Engineer: The target is an antibiotic biosynthesis monooxygenase from a Phycisphaerales bacterium, and the site spans helices, strands and a loop. The binder is a nanobody, with both chains numbered sequentially rather than by an antibody scheme.

Target sequence: MPAAFDFMAPSVSLHLRIRLAPGRRDDFFAFLREAIPFYESPGGIRIELLANSADDHRFIEVVHYATERAYELDQKRVSDDPTMKQFLARWRSFLAEPPIVETYRRHTT

Starting nanobody: QVQLVESGGGLVQAGGSLRLSCAASGFTIIDALMAWYRQAPGKEREWVAAIVDIGGTTKYADSVKGRFTISRDNAKNTVYLQMNSLKPEDTAVYYCYVFRRLSYWGQGTQVTVSA

Here is the predicted structure of the unmutated complex.
């Protein structure tokens, strides 16, 4: 079994706010079931999907990175890995409009 | 390093046409979602048009459908927005946008449509 990722204390979190194209919800869920194991495979990455309570085509995909290093390596995959590029191209094909992206880093108060 | 440089904005009379360009560097535009957004004074930035990945599928906001055309020249790594039948309500700063996993914005180019 892979080492447990501490969801309560990630170093970096991406919020990918999206609206799915009409009729693409079930295909997107099936795609994510295929893609998430690949996205998480290097370790230190955990993905959640949050559904908007009022609009069944709006979601936030949250990508948690356990460490800054895990985040940096994932960014290199985006640029360098043909398989990652293919998964991301498929991911983008489900969207009705461009995503809104925010990056959050752990902050102590 | 991702960079987006817009050009082609200006003043045009209603009913006129204008073409915006966005020269991209640090990535290839066929590996990305490229888009145009606009922001009118006192309003939130809104999406206008997108062209997606190697297939080049185009998408448009309802307010510009039939009047605006997004296109690209992959050899020049440049995205275009052809704006026809311009209206005063199209007046805004137009921003080039890229998404691969993170989002990046250009500096914006002003489009002003006079009555």
């Amino acid at each position: 079994m892979p080492a447990a990722f501490d969801f309560m204390a990630p170093s970096v979190s991406l919020h990918l706010r999206i609206r799915l194209a009409p009729g693409r919800r079930d295909d997107f869920f099936a795609f994510l079931r295929e893609a998430i194991p690949f996205y998480e495979s290097p370790g230190g990455i955990r993905i959640e999907l949050l559904a908007n309570s009022a609009d069944d085509h709006r979601f936030i995909e949250v990508v948690h990175y356990a460490t800054e290093r895990a985040y940096e390596l994932d960014q290199k995959r985006v640029s360098d890995d043909p398989t990652m590029k293919q998964f991301l191209a498929r991911w983008r094909s489900f969207l009705a409009e461009p995503p809104i992206v925010e990056t959050y880093r752990r902050h102590t108060t | 390093q991702v960079q987006l440089v817009e050009s082609g904005g200006g003043l045009v009379q209603a009913g006129g046409s204008l073409r915006l360009s966005c020269a991209a560097s640090g990535f290839t535009i066929i590996d990305a979602l490229m888009a145009w957004y606009r922001q009118a004074p006192g309003k939130e930035r809104e999406w206008v048009a997108a062209i997606v990945d190697i297939g080049g599928t185009t998408k448009y906001a309802d307010s510009v459908k039939g009047r605006f055309t997004i296109s690209r020249d992959n050899a020049k790594n440049t995205v275009y927005l052809q704006m026809n039948s311009l209206k005063p309500e199209d007046t805004a700063v137009y921003y080039c946008y890229v998404f691969r996993r993170l989002s990046y914005w250009g500096q914006g180019t002003q489009v002003t449509v006079s009555a």

Analyst: All the structures and outcomes here come from computation, not measurement.

Engineer: With the starting nanobody as the baseline, what does Ser103Leu in CDR3 do?

Analyst: It gives a predicted loss. Serine and leucine both lie against target Val101, so the larger side chain finds no new partner. Binder Ala50 gains contact with target Pro98, and the contacts leave the loss unexplained.

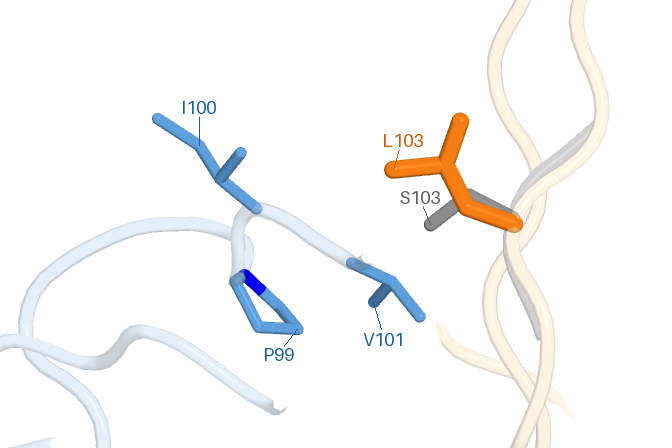
Ser103Leu beside target Pro99, Ile100 and Val101, with the old side chain gray, the new one orange and target residues blue. Dashes in these pictures mark polar contacts in a single prediction; a bond that most other predictions lack is treated as absent in the text.

Engineer: What about Tyr97Phe+Phe99Leu, also in CDR3?

Analyst: That candidate is predicted to bind more weakly. Without its hydroxyl, binder residue 97 loses a hydrogen bond to the backbone of target Pro99. Binder Phe99 nestles among target Leu16, Trp91, Arg92, Pro99 and Val101, whereas the smaller leucine reaches only Arg92 and Pro99. Either mutation could be responsible.

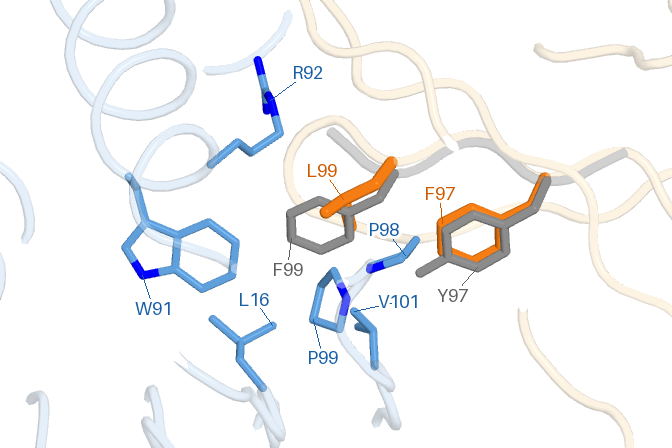
Tyr97Phe+Phe99Leu with target Leu16, Trp91, Arg92, Pro98, Pro99 and Val101.

Engineer: And Ala35Asn in CDR1?

Analyst: A large predicted loss. Alanine only grazes target Pro98, and with asparagine the complex cannot be modelled reliably. There may be too little room for a larger, polar group.

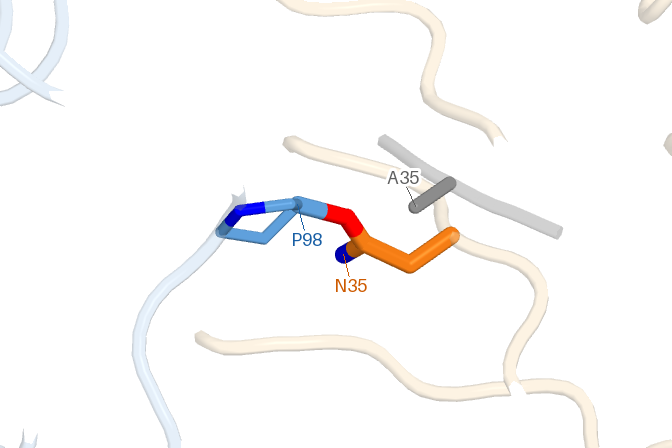
Ala35Asn near target Pro98.

Engineer: How does Asp53Tyr+Phe99Tyr, in CDR2 and CDR3, fare?

Analyst: It is predicted to be deleterious. Binder Asp53 touches target Ala89 and forms a salt bridge with Arg92, which tyrosine merely brushes. Binder Tyr99 keeps only target Pro99 and Val101. The nanobody shifts, breaking the bonds from its Asp31 and Lys59 to the target. New contacts, including a salt bridge from binder Glu44 to target Arg58, apparently do not compensate.

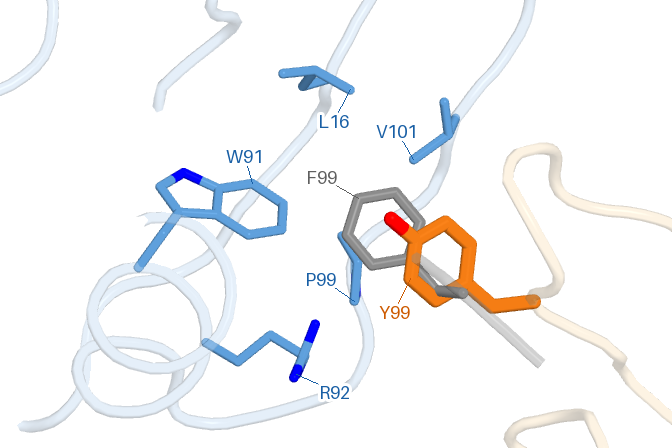
Phe99Tyr among target Leu16, Trp91, Arg92, Pro99 and Val101.

Engineer: What happens with Asp53Trp alone?

Analyst: It is predicted to bind far more weakly, and no dependable arrangement emerges. A bulky, neutral ring cannot replace the charge pairing with target Arg92, which is a plausible cause.

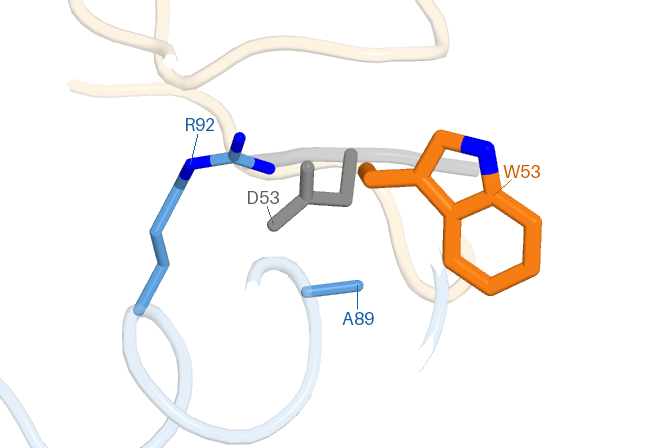
Asp53Trp laid onto the baseline's pose, beside target Ala89 and Arg92.

Engineer: And Leu33Trp+Ala50Tyr+Phe99Leu, one mutation in each CDR?

Analyst: The predicted loss is large. In the baseline, binder Leu33 rests against target Pro98, with Ala50 just at its edge. Two big rings might crowd that proline while Leu99 underfills the space left by phenylalanine, but the model is too uncertain to show this.

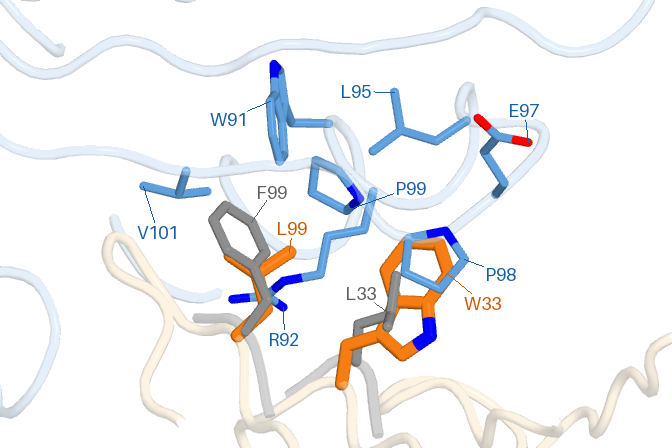
Leu33Trp and Phe99Leu with target residues including Trp91, Arg92, Pro98 and Pro99.

Engineer: What does Arg101Ile in CDR3 do?

Analyst: It is predicted to be strongly deleterious. The arginine forms a salt bridge with target Asp74 and lays its chain along target Val78 and Leu88. The variant has no reliable placement, but isoleucine presumably lacks both the charge and the reach for that job.

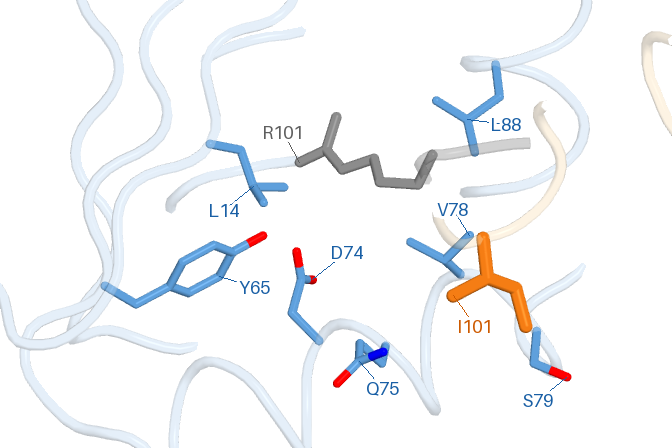
Arg101Ile with target residues including Asp74, Val78 and Leu88.

Engineer: How about Leu33Tyr+Tyr97Leu?

Analyst: Predicted binding is much weaker, with no trustworthy structure. Both original side chains touch target Pro98, and leucine cannot supply the tyrosine's hydrogen bond to target Pro99. The two mutations' effects cannot be separated.

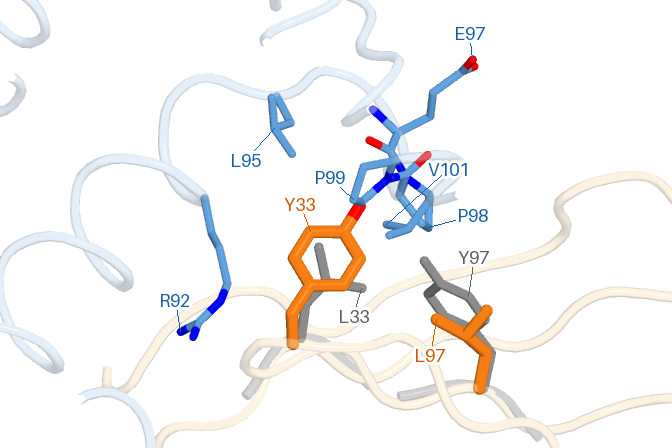
Leu33Tyr+Tyr97Leu laid onto the baseline's pose, near target Glu97, Pro98 and Pro99.

Engineer: And Leu102Asn in CDR3?

Analyst: It gives a predicted gain and becomes the baseline. Leucine sits against target Leu14 and Gln75. Asparagine keeps the Leu14 contact and hydrogen-bonds to target Tyr71 and Thr103, suggesting that their hydroxyls suit an amide better than a hydrocarbon. Binder Arg101 also picks up target Met84.

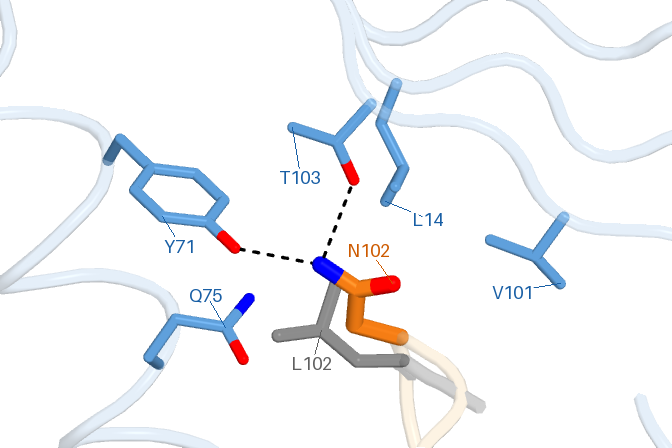
Leu102Asn with target Leu14, Tyr71, Gln75, Val101 and Thr103.

Engineer: What comes of Leu33Met?

Analyst: A large predicted loss. Methionine keeps target Pro98 and also reaches Arg92. However, binder Arg100 loses its backbone hydrogen bond to that arginine, binder Asp53 leaves target Ala89, and binder Arg101 loses a salt bridge that this baseline makes with target Glu61. The longer chain may disturb its neighbours.

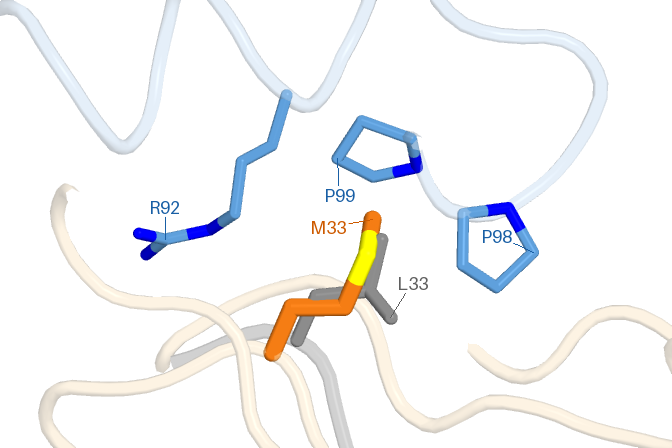
Leu33Met beside target Arg92, Pro98 and Pro99.

Engineer: What about Lys59Met+Phe99Ile+Arg101Trp?

Analyst: This candidate is predicted to bind far more weakly. Tryptophan touches more of the target, adding Leu16, Tyr39 and Val63, but forfeits the salt bridges to Glu61 and Asp74. Isoleucine retains only target Pro99 and Val101. In CDR2, methionine trades a hydrogen bond to the backbone of target Leu95 for contact with target Glu97. The added hydrophobic contact seems not to repay these combined losses.

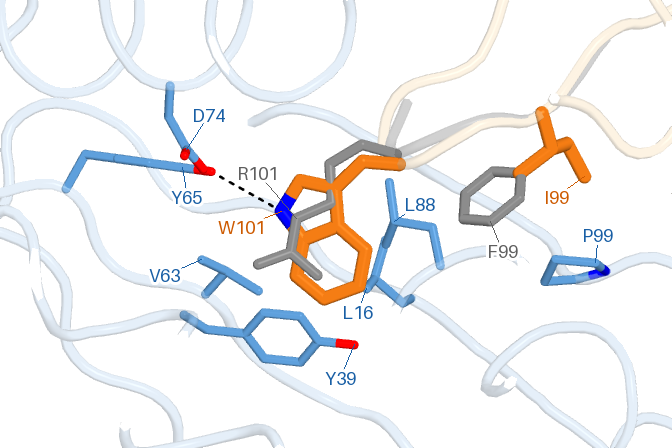
Phe99Ile and Arg101Trp with target residues including Leu16, Tyr39, Asp74 and Pro99.

Engineer: How does Asp31Gln+Ser103Val, in CDR1 and CDR3, fare?

Analyst: The pair is predicted to be beneficial, and both join the baseline. Glutamine gives up a salt bridge with target Lys85 but still touches it, and the backbone hydrogen bond to target Arg92 survives. Valine meets target Val101, as serine does. Binder Asn102 exchanges contact with target Leu14 for a hydrogen bond to Gln75, and binder Arg101 loses target Glu61. Compact, nonpolar valine may fit where leucine does not, but neither mutation is isolated.

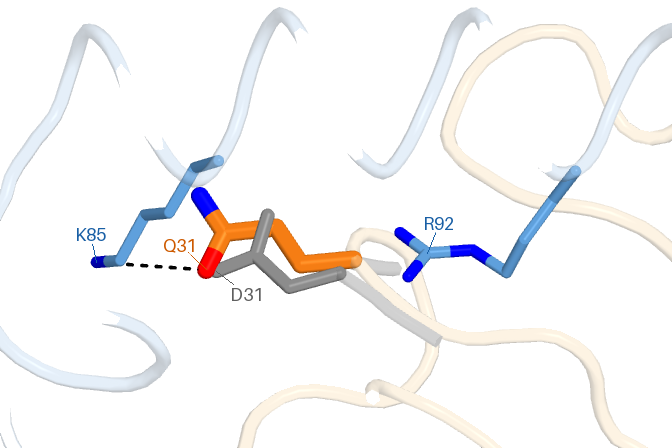
Asp31Gln beside target Lys85 and Arg92.

Engineer: And Ala50Tyr+Asp53Gln in CDR2?

Analyst: It brings a large predicted loss, and the binding mode is unresolved. Tyrosine might crowd target Pro98, which alanine now touches, while neutral glutamine cannot keep the salt bridge with target Arg92.

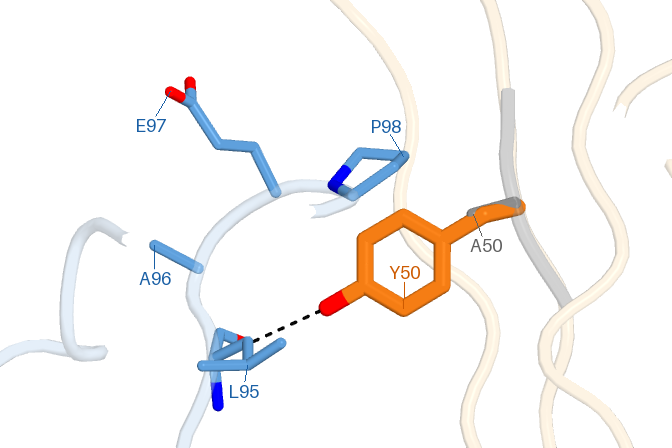
Ala50Tyr beside target Leu95, Ala96, Glu97 and Pro98.

Engineer: What does Ile30Thr+Ile54Glu+Gly55Ser, in CDR1 and CDR2, do?

Analyst: It is predicted to bind more tightly, so all three enter the baseline. None of these positions touches the target consistently, before or after, so the contacts do not explain the result.

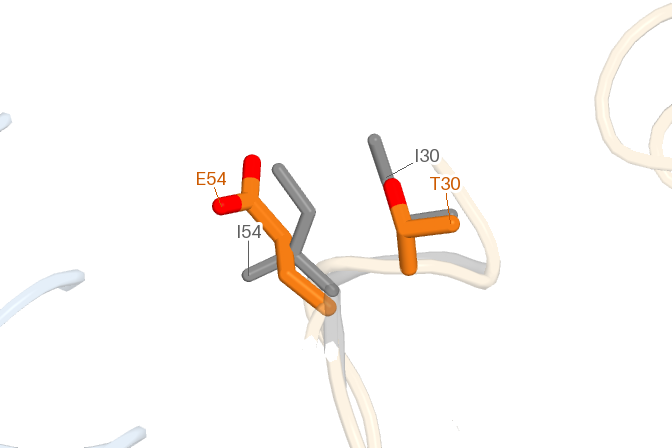
Ile30Thr and Ile54Glu, with no target residue close enough to be drawn.

Engineer: What about Phe99Tyr by itself?

Analyst: That is a predicted loss, although tyrosine touches the same five target residues as phenylalanine. Its hydroxyl may be costly to bury in these largely nonpolar surroundings.

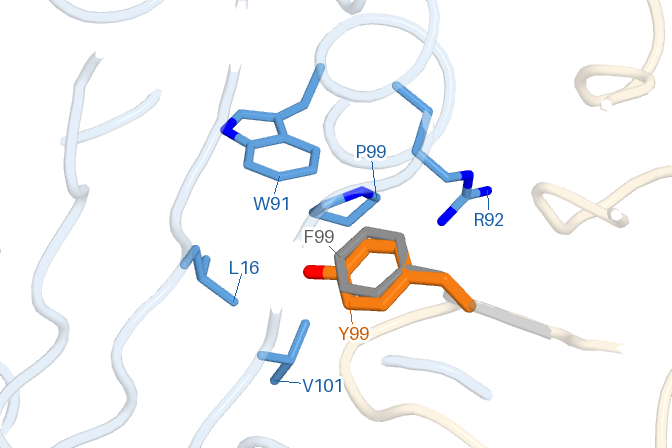
Phe99Tyr with target Leu16, Trp91, Arg92, Pro99 and Val101.

Engineer: And Leu33Pro+Asn102Gln?

Analyst: It is predicted to be strongly deleterious and yields no credible complex. Proline could distort CDR1 where leucine meets target Pro98, and glutamine may be too long to keep asparagine's hydrogen bonds to target Tyr71 and Thr103.

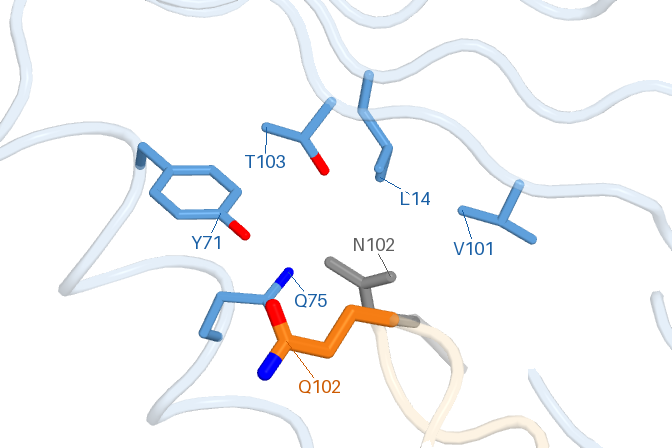
Asn102Gln laid onto the baseline's pose, near target Tyr71, Gln75 and Thr103.

Engineer: Which design is best overall?

Analyst: The one carrying Ile30Thr+Asp31Gln+Ile54Glu+Gly55Ser+Leu102Asn+Ser103Val. It shows a large predicted gain over the start, and its interface is modelled with confidence.

Final nanobody: QVQLVESGGGLVQAGGSLRLSCAASGFTITQALMAWYRQAPGKEREWVAAIVDESGTTKYADSVKGRFTISRDNAKNTVYLQMNSLKPEDTAVYYCYVFRRNVYWGQGTQVTVSA

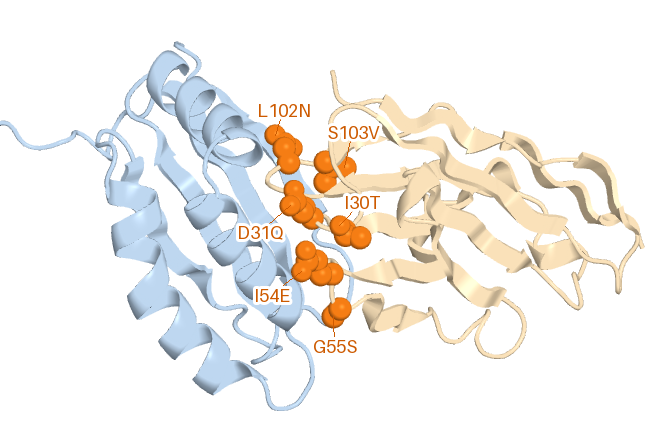
The final complex, with the target pale blue, the binder pale orange and side chains that differ from the start as orange spheres.

Engineer: So what does this target want from a binder?

Analyst: In CDR3, the predictions favor phenylalanine at 99 for the patch around target Leu16 and Trp91, arginine at 101 to pair with target Asp74, and a short amide at 102 for target Tyr71 and Thr103. Target Arg92 is best served by an acidic side chain at binder position 53, alongside backbone hydrogen bonds involving binder residues 31 and 100.

On the target's loop, Pro98 is cradled by binder Leu33, Tyr97 and the framework's Tyr37 and Trp47, while binder Lys59 and Tyr97 hydrogen-bond to the loop's backbone. The predictions favor keeping leucine at 33 and small residues at binder positions 35 and 50. Valine at 103 and the polar residues at 30, 31, 54 and 55 have support only in combination.

They disfavor extra bulk around target Pro98, a smaller or more polar replacement for binder Phe99, and trading the charges at binder positions 53 and 101 for hydrophobic side chains.